Researcher: How does a binder cover greasy helical surfaces while also satisfying the charged side chains among them? That is the problem for this 88-residue minibinder against a transcriptional regulator.

Target: MPSQKLSKLELTIMEALWTQGASSIREIHDAFPKRGRPAYTTVQTMVYRLEAKEMVRRAKKISNAHIFEATITREAAERRLIDDLLGLFGGRAQPVMAHLIETGKLTMGDIKEAEKILRGLGKKDENA

Starting binder: DDDLLDEFDYYFEVMPSEGGLFFALLNFFFNNDYFGDSPESIRRAARAASALERFYRRKKREGKLSLYQKIGLLLLIEALRERVRRAQ

The predicted pose of the binder on its target:
Amino acid sequence: MPSQKLSKLELTIMEALWTQGASSIREIHDAFPKRGRPAYTTVQTMVYRLEAKEMVRRAKKISNAHIFEATITREAAERRLIDDLLGLFGGRAQPVMAHLIETGKLTMGDIKEAEKILRGLGKKDENA
Amino acid sequence: DDDLLDEFDYYFEVMPSEGGLFFALLNFFFNNDYFGDSPESIRRAARAASALERFYRRKKREGKLSLYQKIGLLLLIEALRERVRRAQ
Repeated sequence: MPSQKLSKLELTIMEALWTQGASSIREIHDAFPKRGRPAYTTVQTMVYRLEAKEMVRRAKKISNAHIFEATITREAAERRLIDDLLGLFGGRAQPVMAHLIETGKLTMGDIKEAEKILRGLGKKDENA
Repeated sequence: DDDLLDEFDYYFEVMPSEGGLFFALLNFFFNNDYFGDSPESIRRAARAASALERFYRRKKREGKLSLYQKIGLLLLIEALRERVRRAQ
């Protein structure tokens, strides 16, 4: 998988595909906020550039429209950057979280909400 | 730098998903060498941390942050500050 850096427009396109799934160029263009939305042809060009970088691919035609999909998941792309970020902390996220809790930047309400989310996702940790 | 606040506002507007803002900012900071080891990178990290904290406080006052966005912003602020501390 290519690990190329993404421009602002390319990132916005990838976010659209990750959020709404495989999409036509029109659907991708419609996903941009109206204020500051690039021209349709600009989005089309950027989708083709992302295709050339193998960040998107054609999922094939539906009713004469080419439908594009991301080649990697958002989680996979985020993992590469998160690994780099964790490297800045010596590979350990827990001291950072502890610091945020100790300084009061994360409130008890934040912690309870995060715990609720973790119990829905990582229940195996307590059973291991 | 107020140009940073404009950049953060752009990503907040165009990346509204819970994970989008965090990913966009992380991509931005790595692409522009905010985590590098040079003295200039360290200066930029210090300025970015301050700007991102001002952005965070403003969005929090406005009630516009999800939990995911709050945690992501706090992690990024801490990463930038840790870079500065490590250099001192």

Modeller: It starts with helix 2 against a leucine-rich stretch, helix 4 on another hydrophobic patch, and helix 1 beside charged residues. Every structure and outcome here comes from computational prediction, with no assay behind it.

Researcher: Each design edits the incumbent, the best binder so far. What does Met15Phe/Asn27His do?

Modeller: It is predicted to be tolerated, ranking about level, so the start stays. In the loop, Phe15 keeps methionine's contacts with target Leu11 and Glu15 and adds Thr12. On helix 2, His27 preserves the hydrogen bond to the target's Leu6 backbone and touches more of its surroundings, without evident gain.

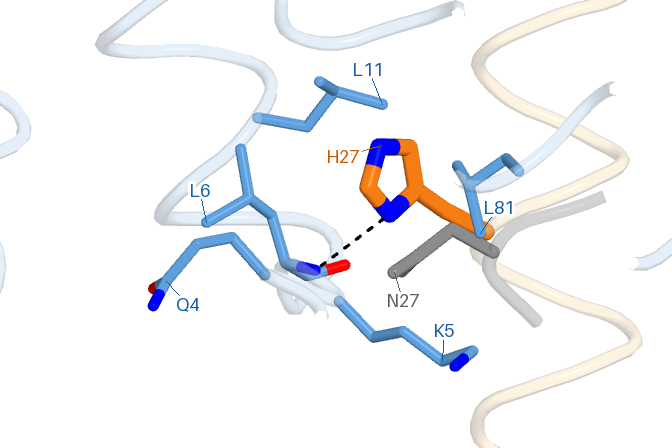
Asn27His near target Lys5, Leu6, Leu11 and Leu81, with the old side chain gray, the new one orange and target residues blue. In every panel, a dashed line is a polar contact in that particular model; only those that persist from model to model count as bonds in the text.

Researcher: And Glu7Ala/Phe35Trp/Glu78Ile?

Modeller: That ranks lower. Ala7 gives up helix 1's salt bridge to target Lys8. Trp35 still meets target Leu88, while Ile78 keeps target Phe89 and trades Val96 for Leu100. The lost charge pair may matter, but it isn't isolated.

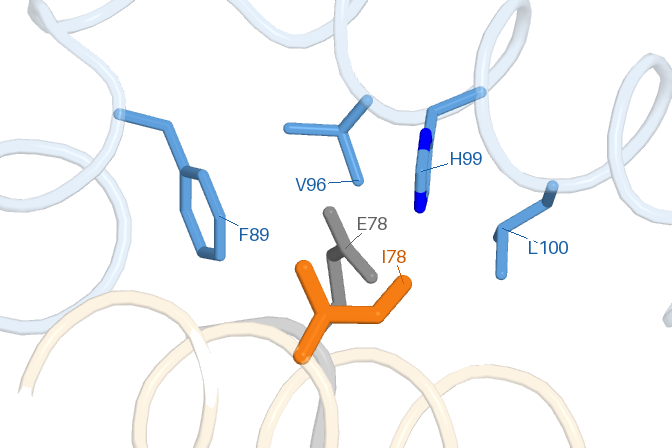
Glu78Ile beside target Phe89, Val96, His99 and Leu100.

Researcher: What about Tyr11Arg/Tyr56Gly?

Modeller: Predicted affinity falls. The binder's Tyr11 rests against target Lys8, which the like-charged arginine only grazes. Gly56 loses a marginal contact with target Lys105, and glycine's flexibility could also loosen helix 3.

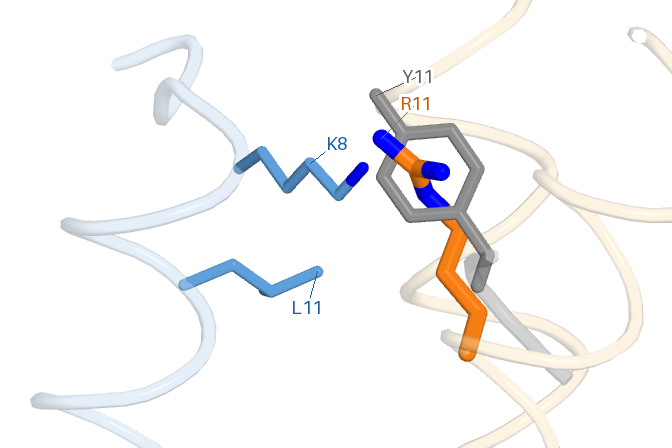
Tyr11Arg with target Lys8 and Leu11.

Researcher: Phe23Lys/Leu74Ile?

Modeller: This is predicted to be severely damaging. In the incumbent, Phe23 nestles among target Leu11, Trp18, Ala77, Glu78 and Leu81, and Leu74 meets target Leu100, Lys105 and Leu106. The edited binder can't be placed reliably, so a penalty for burying lysine's charge is only a guess.

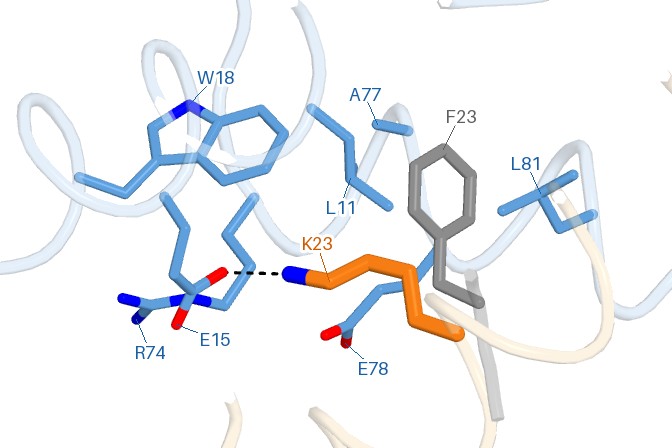
Phe23Lys among target Leu11, Trp18, Ala77, Glu78 and Leu81.

Researcher: How does Glu18Ser/Phe28Tyr/Tyr68Arg fare?

Modeller: It ranks higher and becomes the incumbent. On helix 4, Tyr68 has no lasting target contact, whereas Arg68 forms a salt bridge with target Glu78 and lies against Ile117. Arginine's charged tip and aliphatic stem plausibly suit that mixed surface. Binder positions 18 and 28 make no steady contact before or after, though they could contribute indirectly.

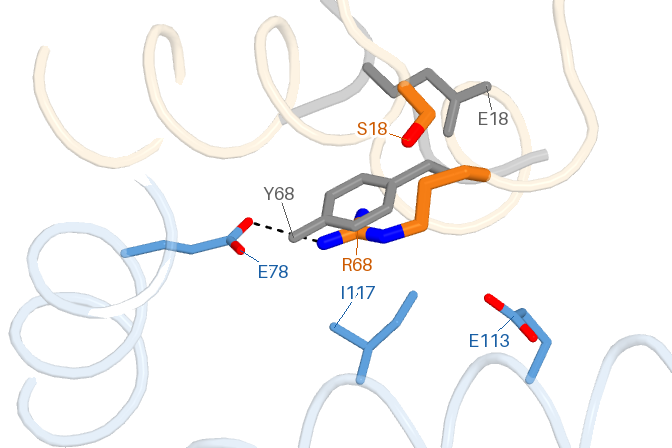
Tyr68Arg and Glu18Ser with target Glu78, Glu113 and Ile117.

Researcher: From there, Met15Phe/Asn31Asp/Glu78Asp?

Modeller: The predicted effect is strongly negative. Asp31 loses the hydrogen bond to the target's Leu6 backbone, perhaps because it lacks asparagine's donor group. The shorter Asp78 still bonds to target His99 but no longer packs against it or Leu100. Phe15 retains methionine's partners and appears in a tolerated design, making it less suspect.

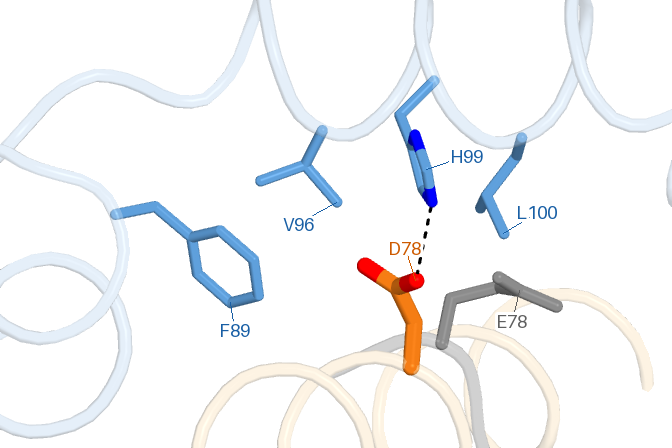
Glu78Asp near target Phe89, Val96, His99 and Leu100.

Researcher: What follows from Tyr11Arg/Ser17Thr/Leu75Ser?

Modeller: Predicted affinity falls steeply, and no dependable arrangement emerges. The incumbent's Leu75 sits among target Leu100, Ala114, Ile117 and Leu118, a greasy cluster that small, polar serine probably fills poorly. Tyr11's ring, against target Lys8 and Leu11, goes too, while Ser17 only brushes the target beforehand.

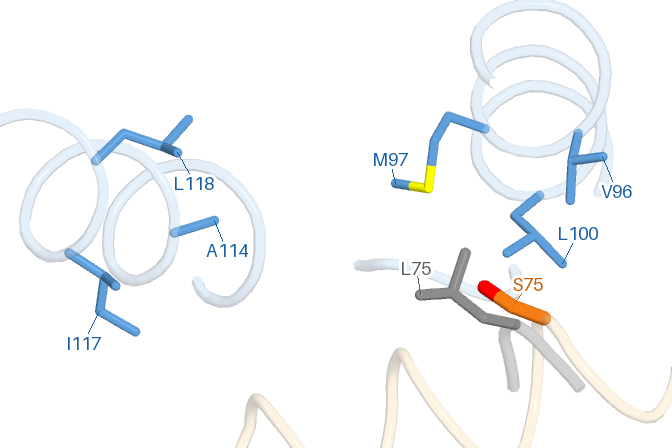
Leu75Ser among target Leu100, Ala114, Ile117 and Leu118.

Researcher: And Tyr10Gln/Asn27Asp/Arg68Lys?

Modeller: It ranks far lower, with no trustworthy structure to inspect. Each original residue makes a polar link: Tyr10 to target Thr12, Asn27 to the target's Leu6 backbone, and Arg68 to target Glu78. Changing their reach or hydrogen bonding might disrupt any of these.

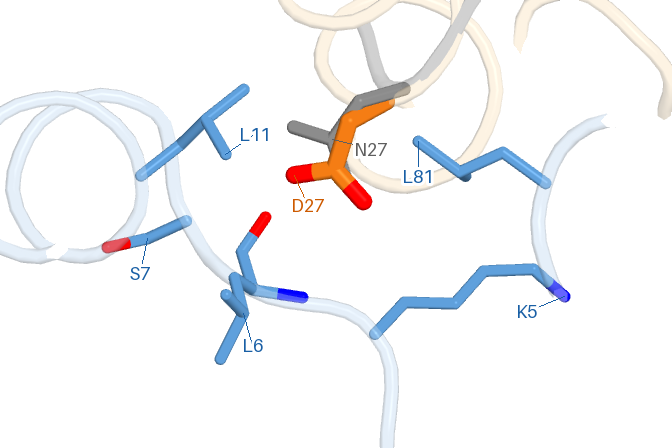
Asn27Asp beside target Lys5, Leu6, Ser7 and Leu11.

Researcher: Phe35Val/Arg57Gln?

Modeller: The pair is predicted to destabilize the complex. The binder's loop residue Phe35 spans target Leu85 and Leu88, but valine reaches only Leu88. Position 57, on helix 3, has no steady target contact either way, so reduced hydrophobic coverage seems the likelier cause.

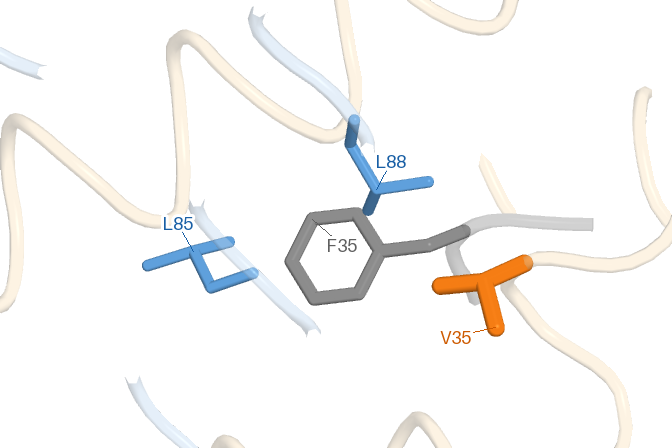
Phe35Val with target Leu85 and Leu88.

Researcher: What does Phe23Ile/Arg83Ile do?

Modeller: It is predicted to be advantageous, and both edits carry forward. Ile23 keeps target Glu78 and Leu81, gains Arg74, and leaves Leu11, Trp18 and Ala77. Binder position 83 skims target Leu88 with either residue. A compact hydrophobe may seat helix 2 better, but the contacts don't clearly explain the gain.

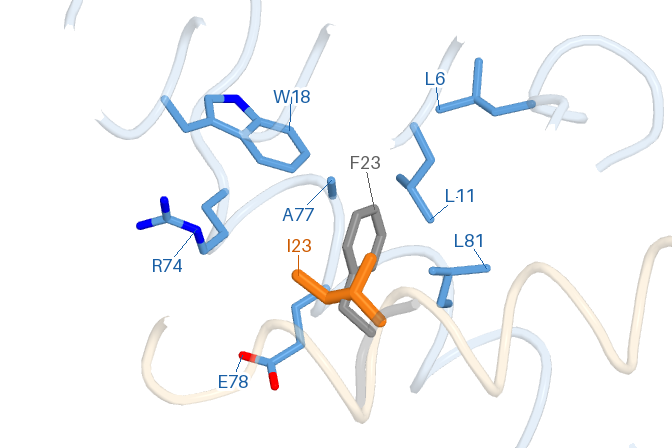
Phe23Ile among target Leu11, Trp18, Arg74, Glu78 and Leu81.

Researcher: Then Gly19Lys/Phe30Asn?

Modeller: That is predicted to be highly damaging, and the binder's placement becomes uncertain. Phe30, on helix 2, covers target Met1, Asp84, Leu85 and Leu88, which a small amide is unlikely to manage. Replacing Gly19, near target Glu78, might also strain the loop.

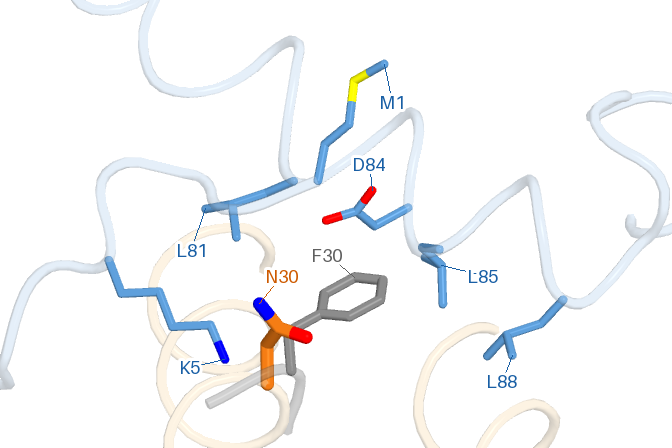
Phe30Asn near target Met1, Asp84, Leu85 and Leu88.

Researcher: How about Tyr10Leu/Gly19Phe/Ile23Met?

Modeller: It ranks much lower. Leu10 still touches target Lys8 but can't supply tyrosine's hydrogen bond to Thr12. Met23 loses target Arg74, and the binder's Ser17 loses its bond to target Glu15. Phe19 newly reaches target Glu78, Ile82 and Ile117, apparently without compensating.

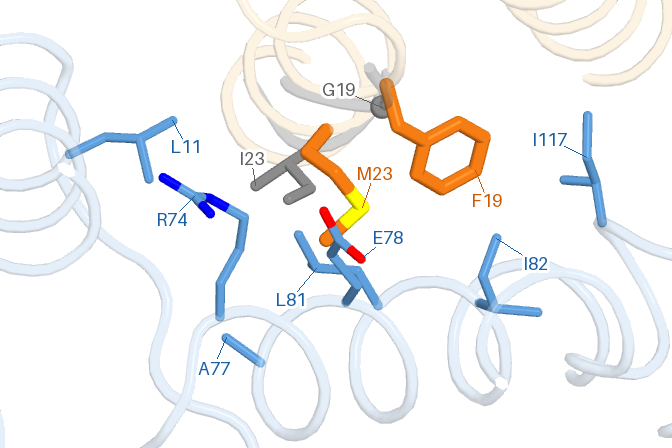
Ile23Met and Gly19Phe with target Arg74, Glu78, Leu81, Ile82 and Ile117.

Researcher: Phe30Asn/Lys70Leu/Arg86Lys?

Modeller: Predicted affinity falls sharply. Asn30 makes only glancing contact, abandoning the ring's patch. Leu70 exchanges a salt bridge with target Asp110 for packing against Leu106, while Lys86 preserves the bond to the target's Leu88 backbone. Phe30Asn again looks costly, though it has company each time.

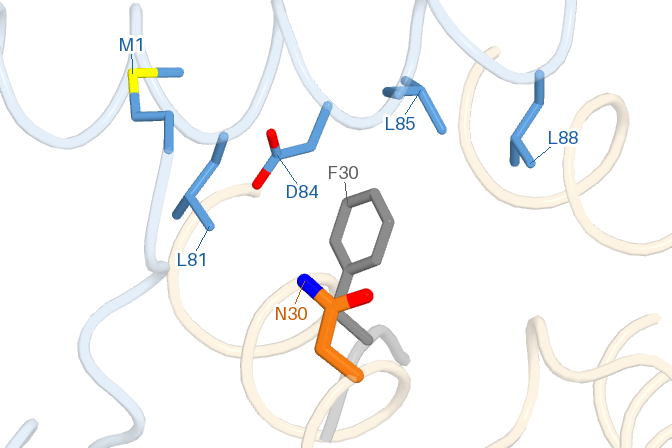
Phe30Asn beside target Leu81, Asp84, Leu85 and Leu88.

Researcher: What happens with Leu74Glu/Ala79Arg?

Modeller: It is predicted to destabilize the complex greatly, and the binder shifts. Glu74 leaves target Leu106 for Leu100 and Lys105. Arg79 keeps alanine's partner, target Phe89, and bonds to the Leu88 backbone. Both put charge on helix 4's hydrophobic face, which may cost more than that bond returns.

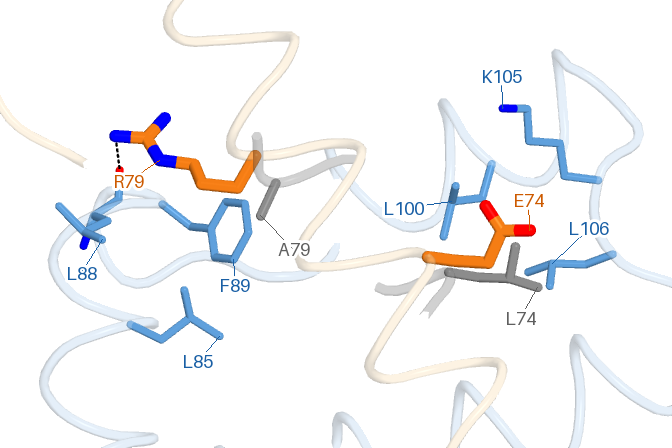
Ala79Arg and Leu74Glu with target Leu88, Phe89, Leu100, Lys105 and Leu106.

Researcher: And Ile23Arg/Phe30Trp/Phe35Met?

Modeller: The predicted effect is large and negative. Arg23 gains salt bridges to target Glu15 and Glu78 but sits close to the target's positive Arg74. Trp30 loses target Met1 and Leu85, and Met35 also lets go of Leu85. Repulsion and poorer leucine coverage could outweigh the new charge pairs.

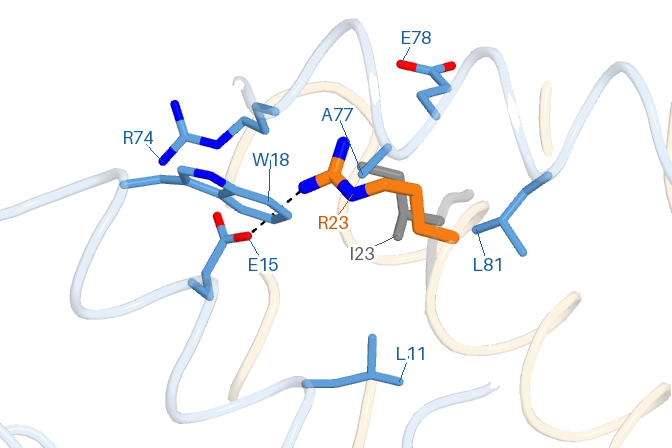
Ile23Arg among target Glu15, Arg74, Glu78 and Leu81.

Researcher: Asn27Ile/Ile71Ser?

Modeller: This design ranks far lower, with the binder displaced. Ile27 touches target Leu11 and Leu81 but forfeits the bond to the Leu6 backbone. On helix 4, Ile71 lies across target Asp110, Glu113, Ala114 and Ile117, whereas serine meets only Leu106. Either loss could unseat a helix.

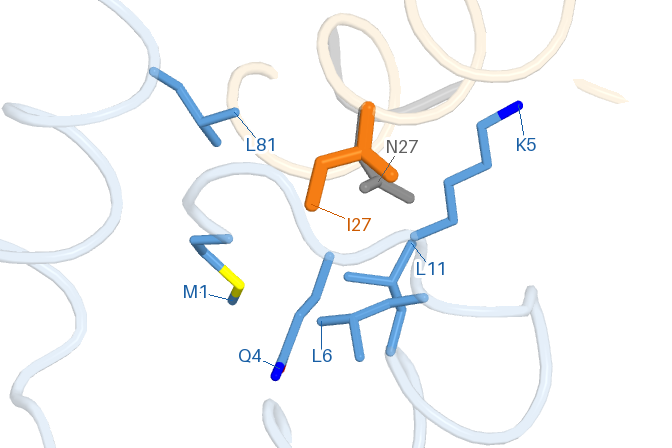
Asn27Ile near target Met1, Lys5, Leu6, Leu11 and Leu81.

Researcher: What about Asn27Ile/Phe35Asp/Arg68Phe?

Modeller: It is predicted to be very damaging, leaving no credible binding geometry. Chemically, Ile27 can't make asparagine's hydrogen bond, Asp35 would bring charge to target Leu85 and Leu88, and Phe68 can't form the salt bridge with target Glu78.

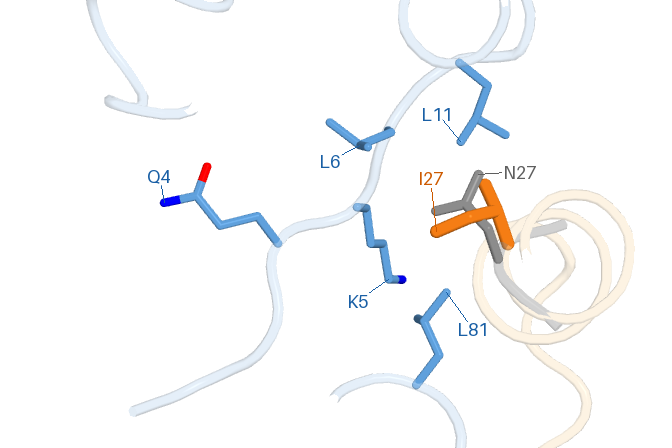
Asn27Ile with target Gln4, Lys5, Leu6, Leu11 and Leu81.

Researcher: And Glu13Phe/Glu82Asp?

Modeller: Predicted affinity falls. On helix 1, Phe13 meets target Pro33 as glutamate does. On helix 4, Asp82 retains target Phe89 and the hydrogen bond to His99. Binder Leu26 slips off target Ile82, but the edited residues' own contacts offer little explanation.

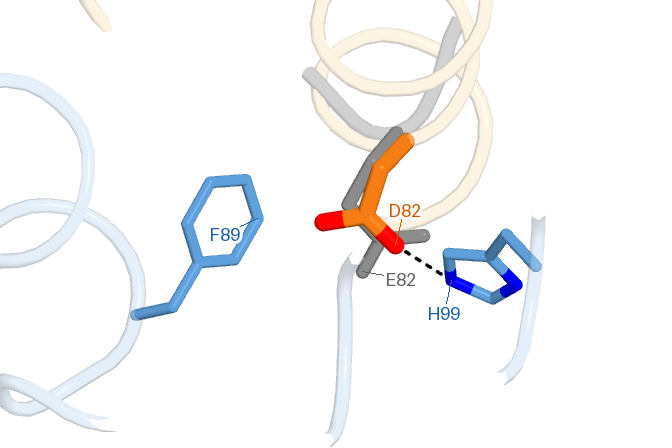
Glu82Asp beside target Phe89 and His99.

Researcher: Which design comes out best overall?

Modeller: The one carrying Glu18Ser/Phe23Ile/Phe28Tyr/Tyr68Arg/Arg83Ile. It ranks far higher than the start, and its interface is predicted with confidence.

Final binder: DDDLLDEFDYYFEVMPSSGGLFIALLNYFFNNDYFGDSPESIRRAARAASALERFYRRKKREGKLSLRQKIGLLLLIEALREIVRRAQ

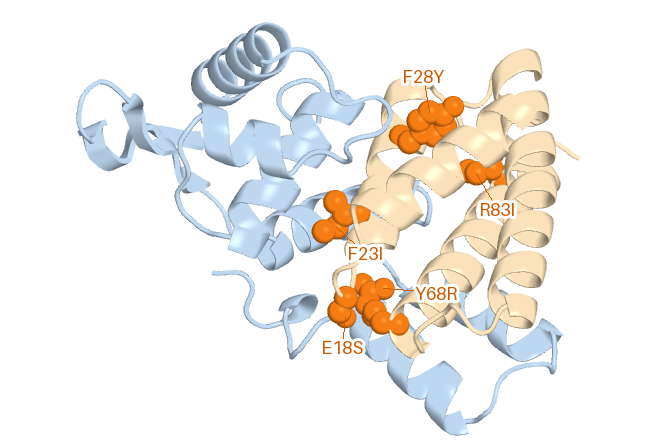
The whole final complex, with the target pale blue, the binder pale orange and side chains that differ from the start as orange spheres.

Researcher: So what does this target want from a binder?

Modeller: The predictions favor hydrophobic packing from helices 2 and 4, bordered by specific polar links, although grouped edits make each position's role an inference. They favor phenylalanine at binder positions 30 and 35, over target Leu85 and Leu88, and a compact isoleucine at 23. On helix 4 they favor nonpolar Ile71, Leu74, Leu75 and Ala79.

For polar links, they favor binder Asn31 and either asparagine or histidine at 27, bonding to the target's Leu6 backbone, plus Tyr10 bonding to target Thr12. Binder Glu7, Arg68 and Lys70 pair with target Lys8, Glu78 and Asp110, respectively.

They disfavor charge at binder positions 23, 35, 74 and 79, small polar residues at 30, 71 and 75, aspartate at 27 or 31, arginine at 11, and bulky replacements for Gly19. Extra contacts are no guarantee of higher predicted affinity when they come at the expense of existing packing and hydrogen bonds.